# Nanobody substitutions against a DUF306 protein from Vibrio breoganii

A phenylalanine in a methionine-rich loop was the most distinctive residue of the site on this target, a DUF306 domain-containing protein from Vibrio breoganii. All structures and outcomes here were computed, and none was measured in a laboratory.

Target sequence: MSDSQNLAGKWQVTHLNGEVIVAGGEIVRPSLLITERMEVSGNAGCNNFIGRAEYEAGSFRIPHMGMTMMFCAMPAMDVESTFAGAMKSWSVVSFENETLYLDGPNGQVVLERF

Starting nanobody: QVQLVESGGGLVQAGGSLRLSCAASGRTSSIKGYGWFRQAPGKEREIVGAIIRGDGIKYYADSVRGRVTISRDYAQNTVYLQMNSLKPEDTAVYYCAARGLIYDEDEDTFFPNLYWGQGTQVTVSS

Modelled complex:
């Protein structure tokens, strides 16, 4: 299974902890570009970020997340805190068709390619 | 860790002024920016203004633009919100927030953190 190759691409977060993120108004879906070298970039809901992901033994994390430090409306900041918190810890990677699931101690993140 | 303590709230007549203070303590060298938020009864907490991307870059919400000024005392690790021409609509609990990137030696992680104060009540009477 070549999960590191399957991880590369452009992803948007559709669910956090089982709750759908409906983009619009003050709510922004996080986005994540993963390169074949595990470099990452995107938007966490409020701030843009860059970093380097790690993939080991079927698990994924972004242990170092450099980020702009602006403040947004509370819904966007809540999304960002949840997304960034989930990415800090190791999450088990699984796929269902084109949907990526990251399941970890700080939450579940569901992503779709876009 | 970072602790934030707001002060300076109170009762003020419409048209009046107040200066809120937010004293930061703990790992304050990791702080990259401060924000002021407010929450009126029955409403969600909303941004009032912030110092963004280090010193001197400031943002203010349209609802308060021209009536508030954020300033910072680096020696005292304190940020201020000067509010002028206050209106009854400004009645809210005002919160200080701080953002920083924290290195966690135990987990070898470098991550954004968001810290909140306890809030201070501002009441504007007509």
């Amino acid at each position: 299974m070549s999960d590191s190759q399957n991880l590369a691409g452009k992803w948007q977060v559709t669910h956090l902890n089982g709750e759908v993120i409906v983009a619009g108004g003050e709510i922004v879906r996080p986005s994540l570009l993963i390169t074949e070298r595990m470099e990452v970039s995107g938007n966490a809901g409020c701030n843009n970020f860059i970093g380097r992901a790690e993939y080991e033994a079927g698990s994924f994390r972004i242990p170092h997340m450099g980020m702009t430090m602006m403040f947004c409306a509370m819904p966007a900041m809540d999304v960002e805190s949840t997304f960034a918190g989930a990415m800090k810890s190791w999450s088990v990677v699984s796929f269902e068709n084109e949907t990526l699931y990251l399941d970890g101690p700080n939450g579940q993140v569901v992503l779709e390619r876009f | 860790q970072v602790q934030l303590v707001e002060s300076g709230g109170g009762l003020v007549q419409a048209g009046g002024s107040l200066r809120l203070s937010c004293a930061a303590s703990g790992r304050t060298s990791s702080i990259k920016g401060y924000g002021w938020f407010r929450q009126a009864p029955g409403k969600e907490r909303e941004i009032v203004g912030a110092i963004i991307r280090g010193d001197g870059i400031k943002y203010y919400a349209d609802s308060v633009r021209g009536r508030v000024t954020i300033s910072r005392d680096y020696a005292q690790n304190t940020v201020y919100l000067q509010m002028n021409s206050l209106k009854p609509e400004d009645t809210a609990v005002y919160y200080c927030a701080a953002r920083g990137l924290i290195y966690d030696e135990d987990e070898d992680t470098f991550f954004p953190n968001l810290y909140w104060g306890q809030g201070t009540q501002v009441t504007v009477s007509s």

Numbering is sequential along each chain and follows no antibody scheme. At the start, target Phe71 sat among nanobody Phe37, Ile47, Ala50, Ala97 and Arg99, the last of which also formed a salt bridge with target Glu80. Further along CDR3, the backbone of Phe110 paired with target Pro63 and Met65, at the edge of a strand.

1. I52V, in CDR2, left predicted binding about the same and was not kept. Ile52 had rested against target Met70, whereas the shorter valine found no lasting partner, so that contact appeared to contribute little.

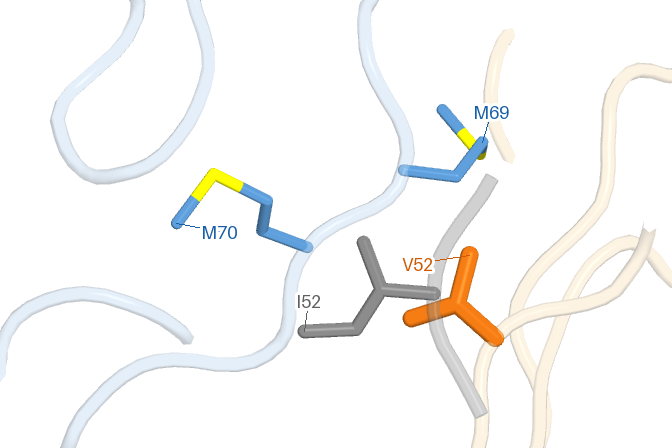
I52V beside target Met69 and Met70, with the old side chain gray, the new one orange and target residues blue. Throughout, dashed lines are the polar contacts of just the one model drawn; the text follows the consensus of the predictions, so the two can differ.

2. L114F, in CDR3, was predicted to bind more weakly than the starting design. Leu114 had lain against Met77 on a target helix. The ring may have been too bulky there, but the mutant could not be placed reliably enough to tell.

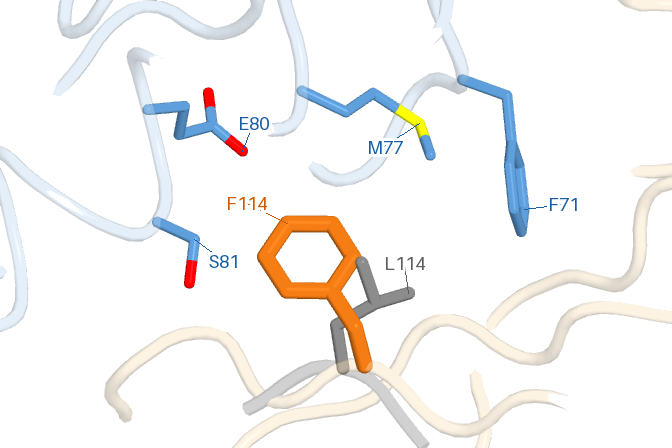
L114F with target Phe71, Met77, Glu80 and Ser81.

3. The CDR3 combination T109E/P112E/L114K was expected to hurt. Thr109 had touched target Pro63 and Lys88, Pro112 target Met67, and Leu114 target Met77. No dependable complex emerged. Putting three charges against largely nonpolar surface was a plausible cause, though no single substitution could be blamed.

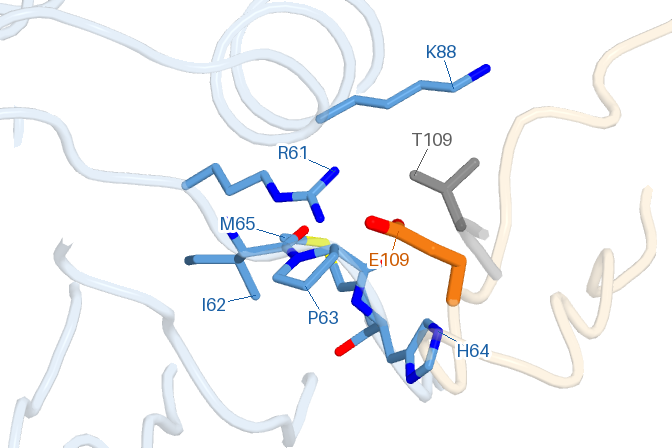
T109E laid onto the earlier pose, near target Pro63, His64 and Lys88.

4. G33S, in CDR1, was predicted to bind much more tightly and became the best design so far. Gly33 had only grazed target Phe71. Serine packed against both Phe71 and Met69 and hydrogen-bonded to the Met69 backbone, apparently filling a small gap while satisfying a polar group. Elsewhere, nanobody Tyr59 gained a hydrogen bond to the target Phe71 backbone and Pro112 reached target Met65, while some contacts lapsed, including the bond from Arg99 to the target Met70 backbone.

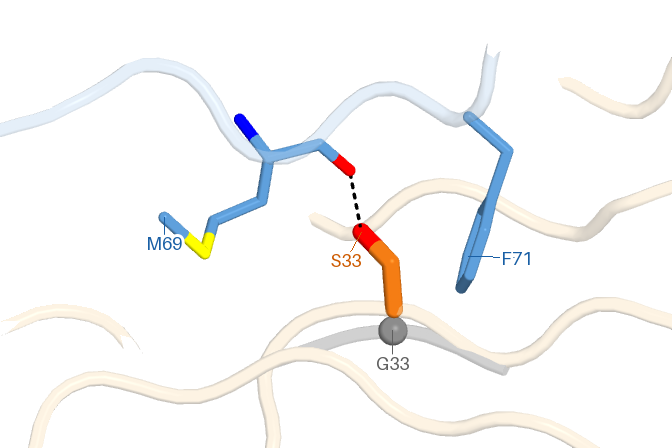
G33S with target Met69 and Phe71.

5. With S33L/R99I/F111L, predicted binding was much weaker, and the nanobody's position became uncertain. The mutant gave up the serine that bonded to target Met69, the charge that paired with target Glu80, and the ring lying on target Met65, Ala84 and Lys88. Even this greasy site seemed to need polar partners, although the three effects could not be separated.

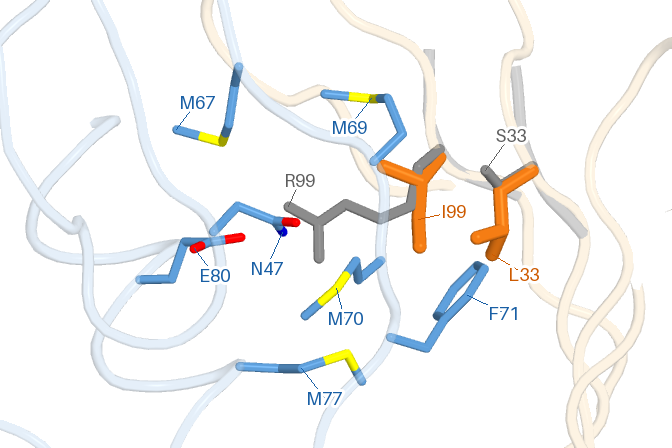
R99I and S33L laid onto the earlier pose, near target Met69, Phe71 and Glu80.

6. R99L/G100W/T109L, all in CDR3, was expected to hurt badly. It removed the salt bridge to target Glu80, put a tryptophan where glycine had skimmed target Met69, and replaced the threonine on target Pro63 and Lys88. Lost charge and crowding were both possible reasons, with no trustworthy structure to decide between them.

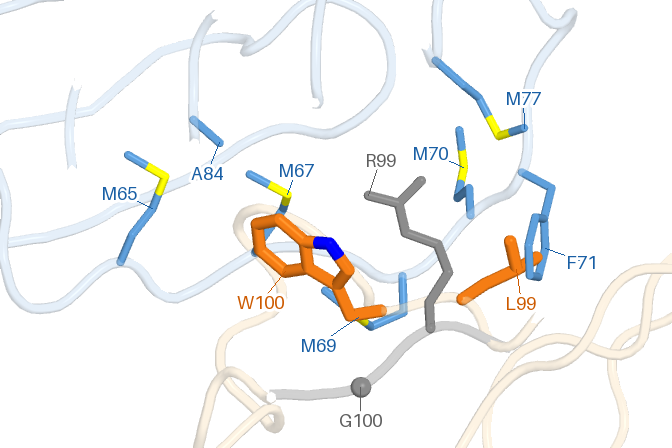
R99L and G100W laid onto the earlier pose, near target Met67, Met69 and Phe71.

7. The CDR2 mutant A50I was predicted to bind more weakly. Isoleucine pressed against target Phe71, which alanine had only brushed in the best design so far, but nanobody Tyr59 lost its hydrogen bond to that residue's backbone. The extra bulk probably shifted how the target loop was seated.

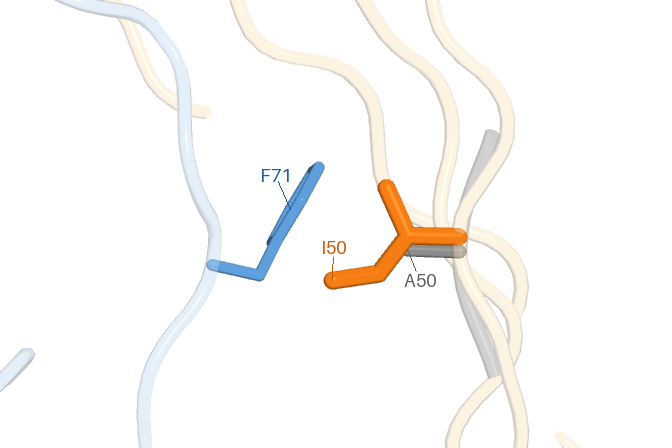
A50I beside target Phe71.

8. A98Y, at the base of CDR3, weakened predicted binding sharply. Ala98 had made only glancing contact with target Phe71, and the mutant gave no reliable arrangement. Side chains at this position usually point into the nanobody, so tyrosine may have disturbed the binder's own packing.

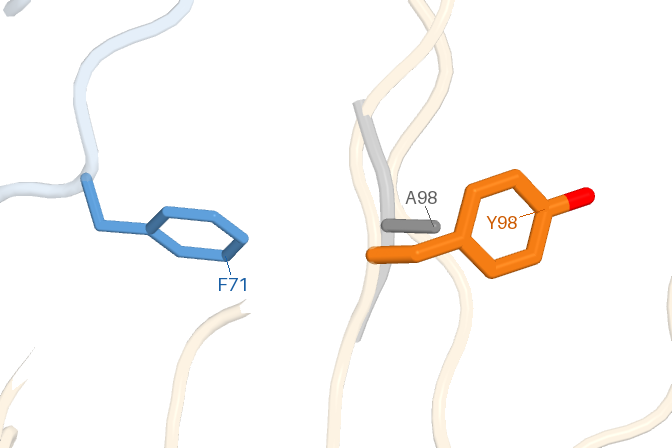
A98Y beside target Phe71.

9. F111I, in CDR3, was predicted to bind much more weakly. Phe111 had covered target Met65, Ala84 and Lys88, whereas isoleucine scarcely reached Lys88. Its neighbours suffered too: Asp108 lost its backbone hydrogen bond to target His64, and Phe110 lost its bond to target Pro63 and its packing on His64. The β-branched side chain may have pulled this stretch away from the target strand.

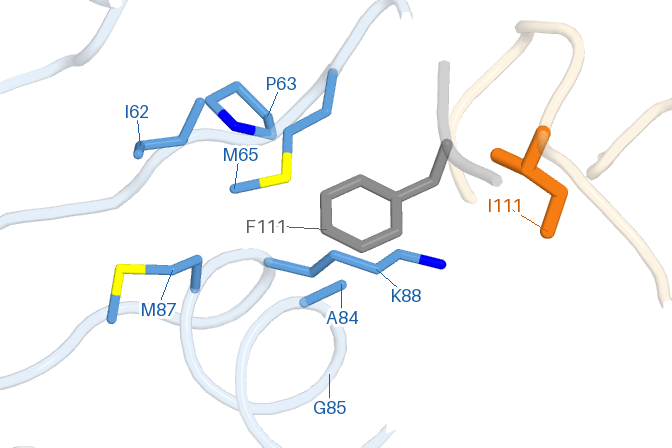
F111I with target Pro63, Met65, Ala84 and Lys88.

10. G35R/F111R/L114F, spanning CDR1 and CDR3, was expected to hurt greatly. One arginine replaced a glycine at the rim of target Phe71, and another replaced the ring on target Met65 and Ala84. Bulk and charge probably suited these spots poorly, but the complex was too uncertain to read, and L114F had already been unfavorable alone.

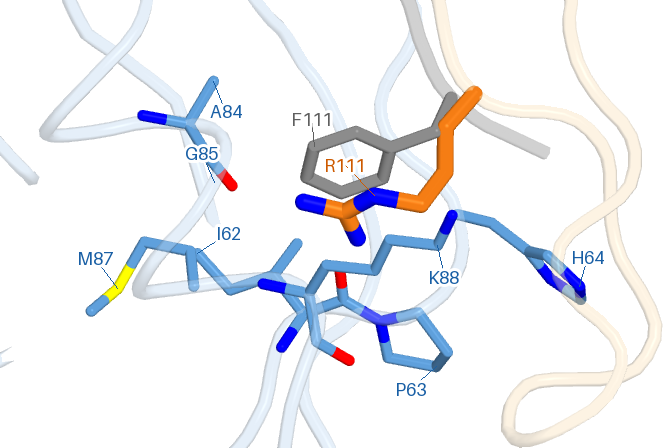
F111R laid onto the earlier pose, near target Ile62, Ala84 and Lys88.

11. R99K, in CDR3, was predicted to bind more tightly and joined G33S in the best design so far. Lysine preserved the packing on target Met69 and Phe71 and the salt bridge with Glu80, and restored the hydrogen bond to the Met70 backbone. Nanobody Ala50 regained contact with target Phe71, while Tyr59 lost its bond there. The slimmer charged tip perhaps fitted better between the target's loop and helix.

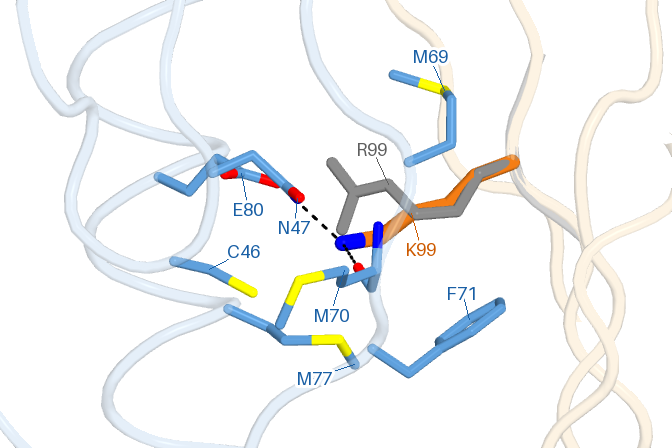
R99K with target Met69, Met70, Phe71 and Glu80.

12. I52M/L101M/F110L made no appreciable difference to predicted binding and was set aside. Met52 reached target Met69 and Met70, where isoleucine no longer had a stable contact, and Met101 took over leucine's place on Met69. Leu110 kept the packing on target His64 and the pairing with Pro63 and Met65, suggesting that these backbone bonds did not require a ring.

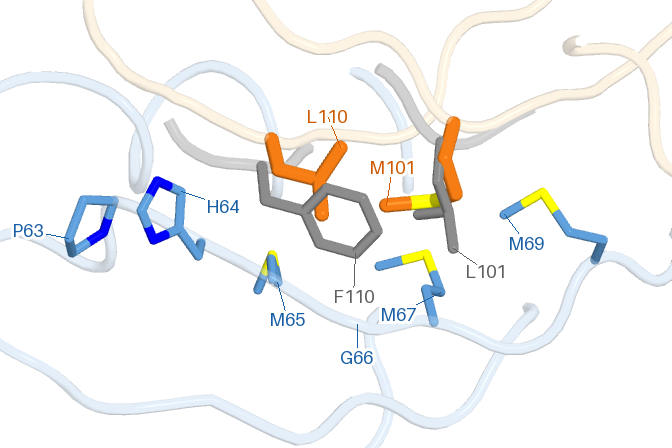
F110L and L101M with target Pro63, His64, Met65 and Met69.

13. I57S/F110L/F111G was also predicted to bind about as well as the best design so far, which stayed unchanged. Position 57 in CDR2 remained off the interface, and Leu110 again held the backbone pairing. Glycine gave up nearly all the packing of Phe111, while Pro112 reached target Ala84 and Asp108 gained a hydrogen bond to target His64. Set beside F111I, this suggested that an intact strand pairing mattered more than the ring itself.

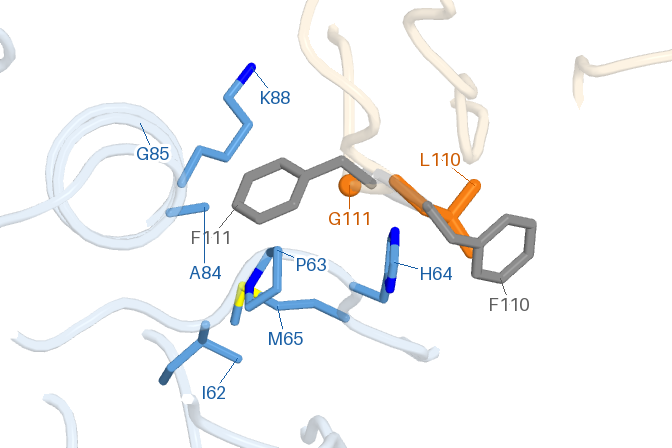
F110L and F111G with target His64, Met65, Ala84 and Lys88.

14. K99R/G100A/F111W, within CDR3, was expected to hurt. Trp111 added hydrogen bonds to the backbone of target Ile62 and Pro63 and packed more widely, and Arg99 kept the partners lysine had. However, Ser33 lost its packing on target Met69, and Pro112 left target Met65. The contacts did not clearly explain the result, though undoing R99K may have contributed.

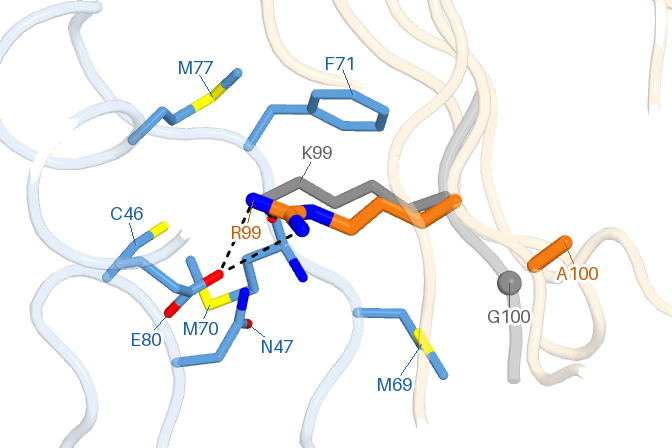
K99R and G100A with target Met69, Met70, Phe71 and Glu80.

15. I52M/R53V/G100A, in CDR2 and CDR3, was predicted to bind more tightly, and all three substitutions were carried forward. Met52 settled on target Met70, position 53 had no steady target partner before or after, and Ala100 skimmed target Met69 as glycine had. Nanobody Pro112 and Leu114 gained packing on target Met69 and Phe71 respectively, while Ser33 lost its packing on Met69. The gain belonged to the set, since I52M and G100A had each appeared in a combination that brought none.

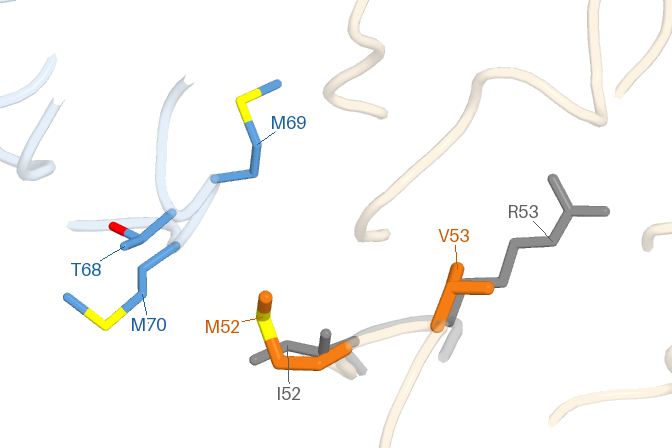
I52M and R53V with target Thr68, Met69 and Met70.

16. Y34F/T109P/F110L, in CDR1 and CDR3, was predicted to bind far more weakly and was dropped. Position 34 stayed at the fringe of target Phe71, but Pro109 lost contact with target Pro63, Leu110 lacked the backbone pairing, and Asp108 lost its bond to target His64. Because leucine had supported the pairing in other mutants, the likeliest cause was proline, which restricts the backbone and has no amide hydrogen. It was not tested alone.

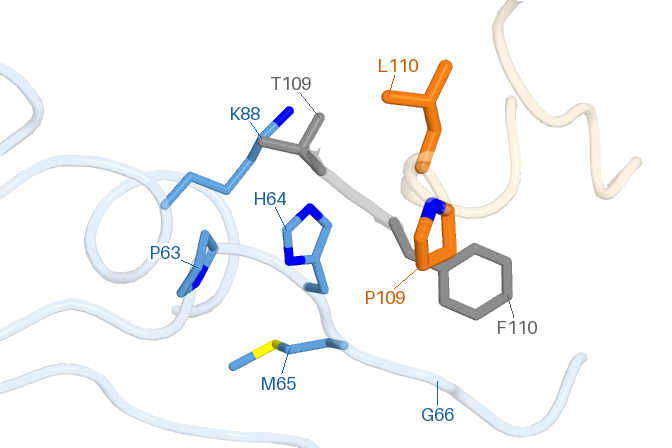
F110L and T109P with target Pro63, His64 and Met65.

The best design overall was mutant 15, carrying G33S/I52M/R53V/R99K/G100A. It was predicted to bind much more tightly than the start, and its confidently modelled interface included the hydrogen bond from Tyr59 to the target Phe71 backbone.

Final nanobody: QVQLVESGGGLVQAGGSLRLSCAASGRTSSIKSYGWFRQAPGKEREIVGAIMVGDGIKYYADSVRGRVTISRDYAQNTVYLQMNSLKPEDTAVYYCAAKALIYDEDEDTFFPNLYWGQGTQVTVSS

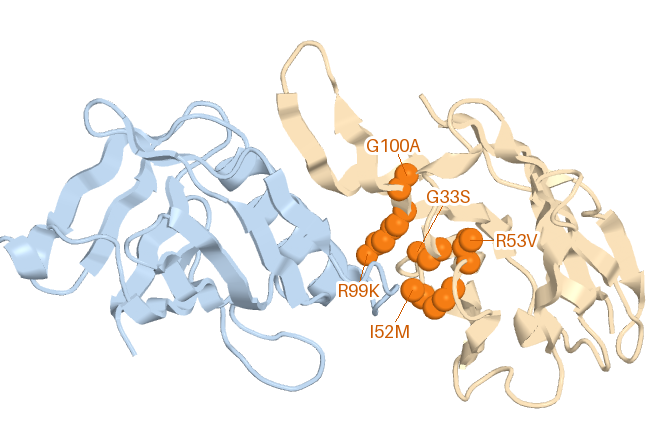
The final complex, with the target pale blue, the nanobody pale orange and side chains that differ from the start as orange spheres.

The predictions favored a binder that enclosed target Phe71 in a close-fitting nonpolar pocket, here lined by Phe37, Ile47, Ala50, Ala97 and Leu114, and covered the surrounding methionines with residues such as Met52, Leu101, Pro112 and Trp116. Within that surface they favored two polar side chains: a small hydrogen-bonding serine at 33 for the target Met69 backbone, and a positive charge at 99, preferably lysine, for target Glu80 and the Met70 backbone. They also favored keeping binder residues 108 to 110 bonded along target Pro63 to Met65, a pairing that survived leucine at 110 and, in one combination, glycine at 111.

The changes to avoid were added bulk at binder positions 50, 98 and 114, and isoleucine at 111. On the less direct evidence of combined substitutions, the predictions also disfavored removing the charge at 99, placing new charges against the nonpolar patches, and introducing proline at 109.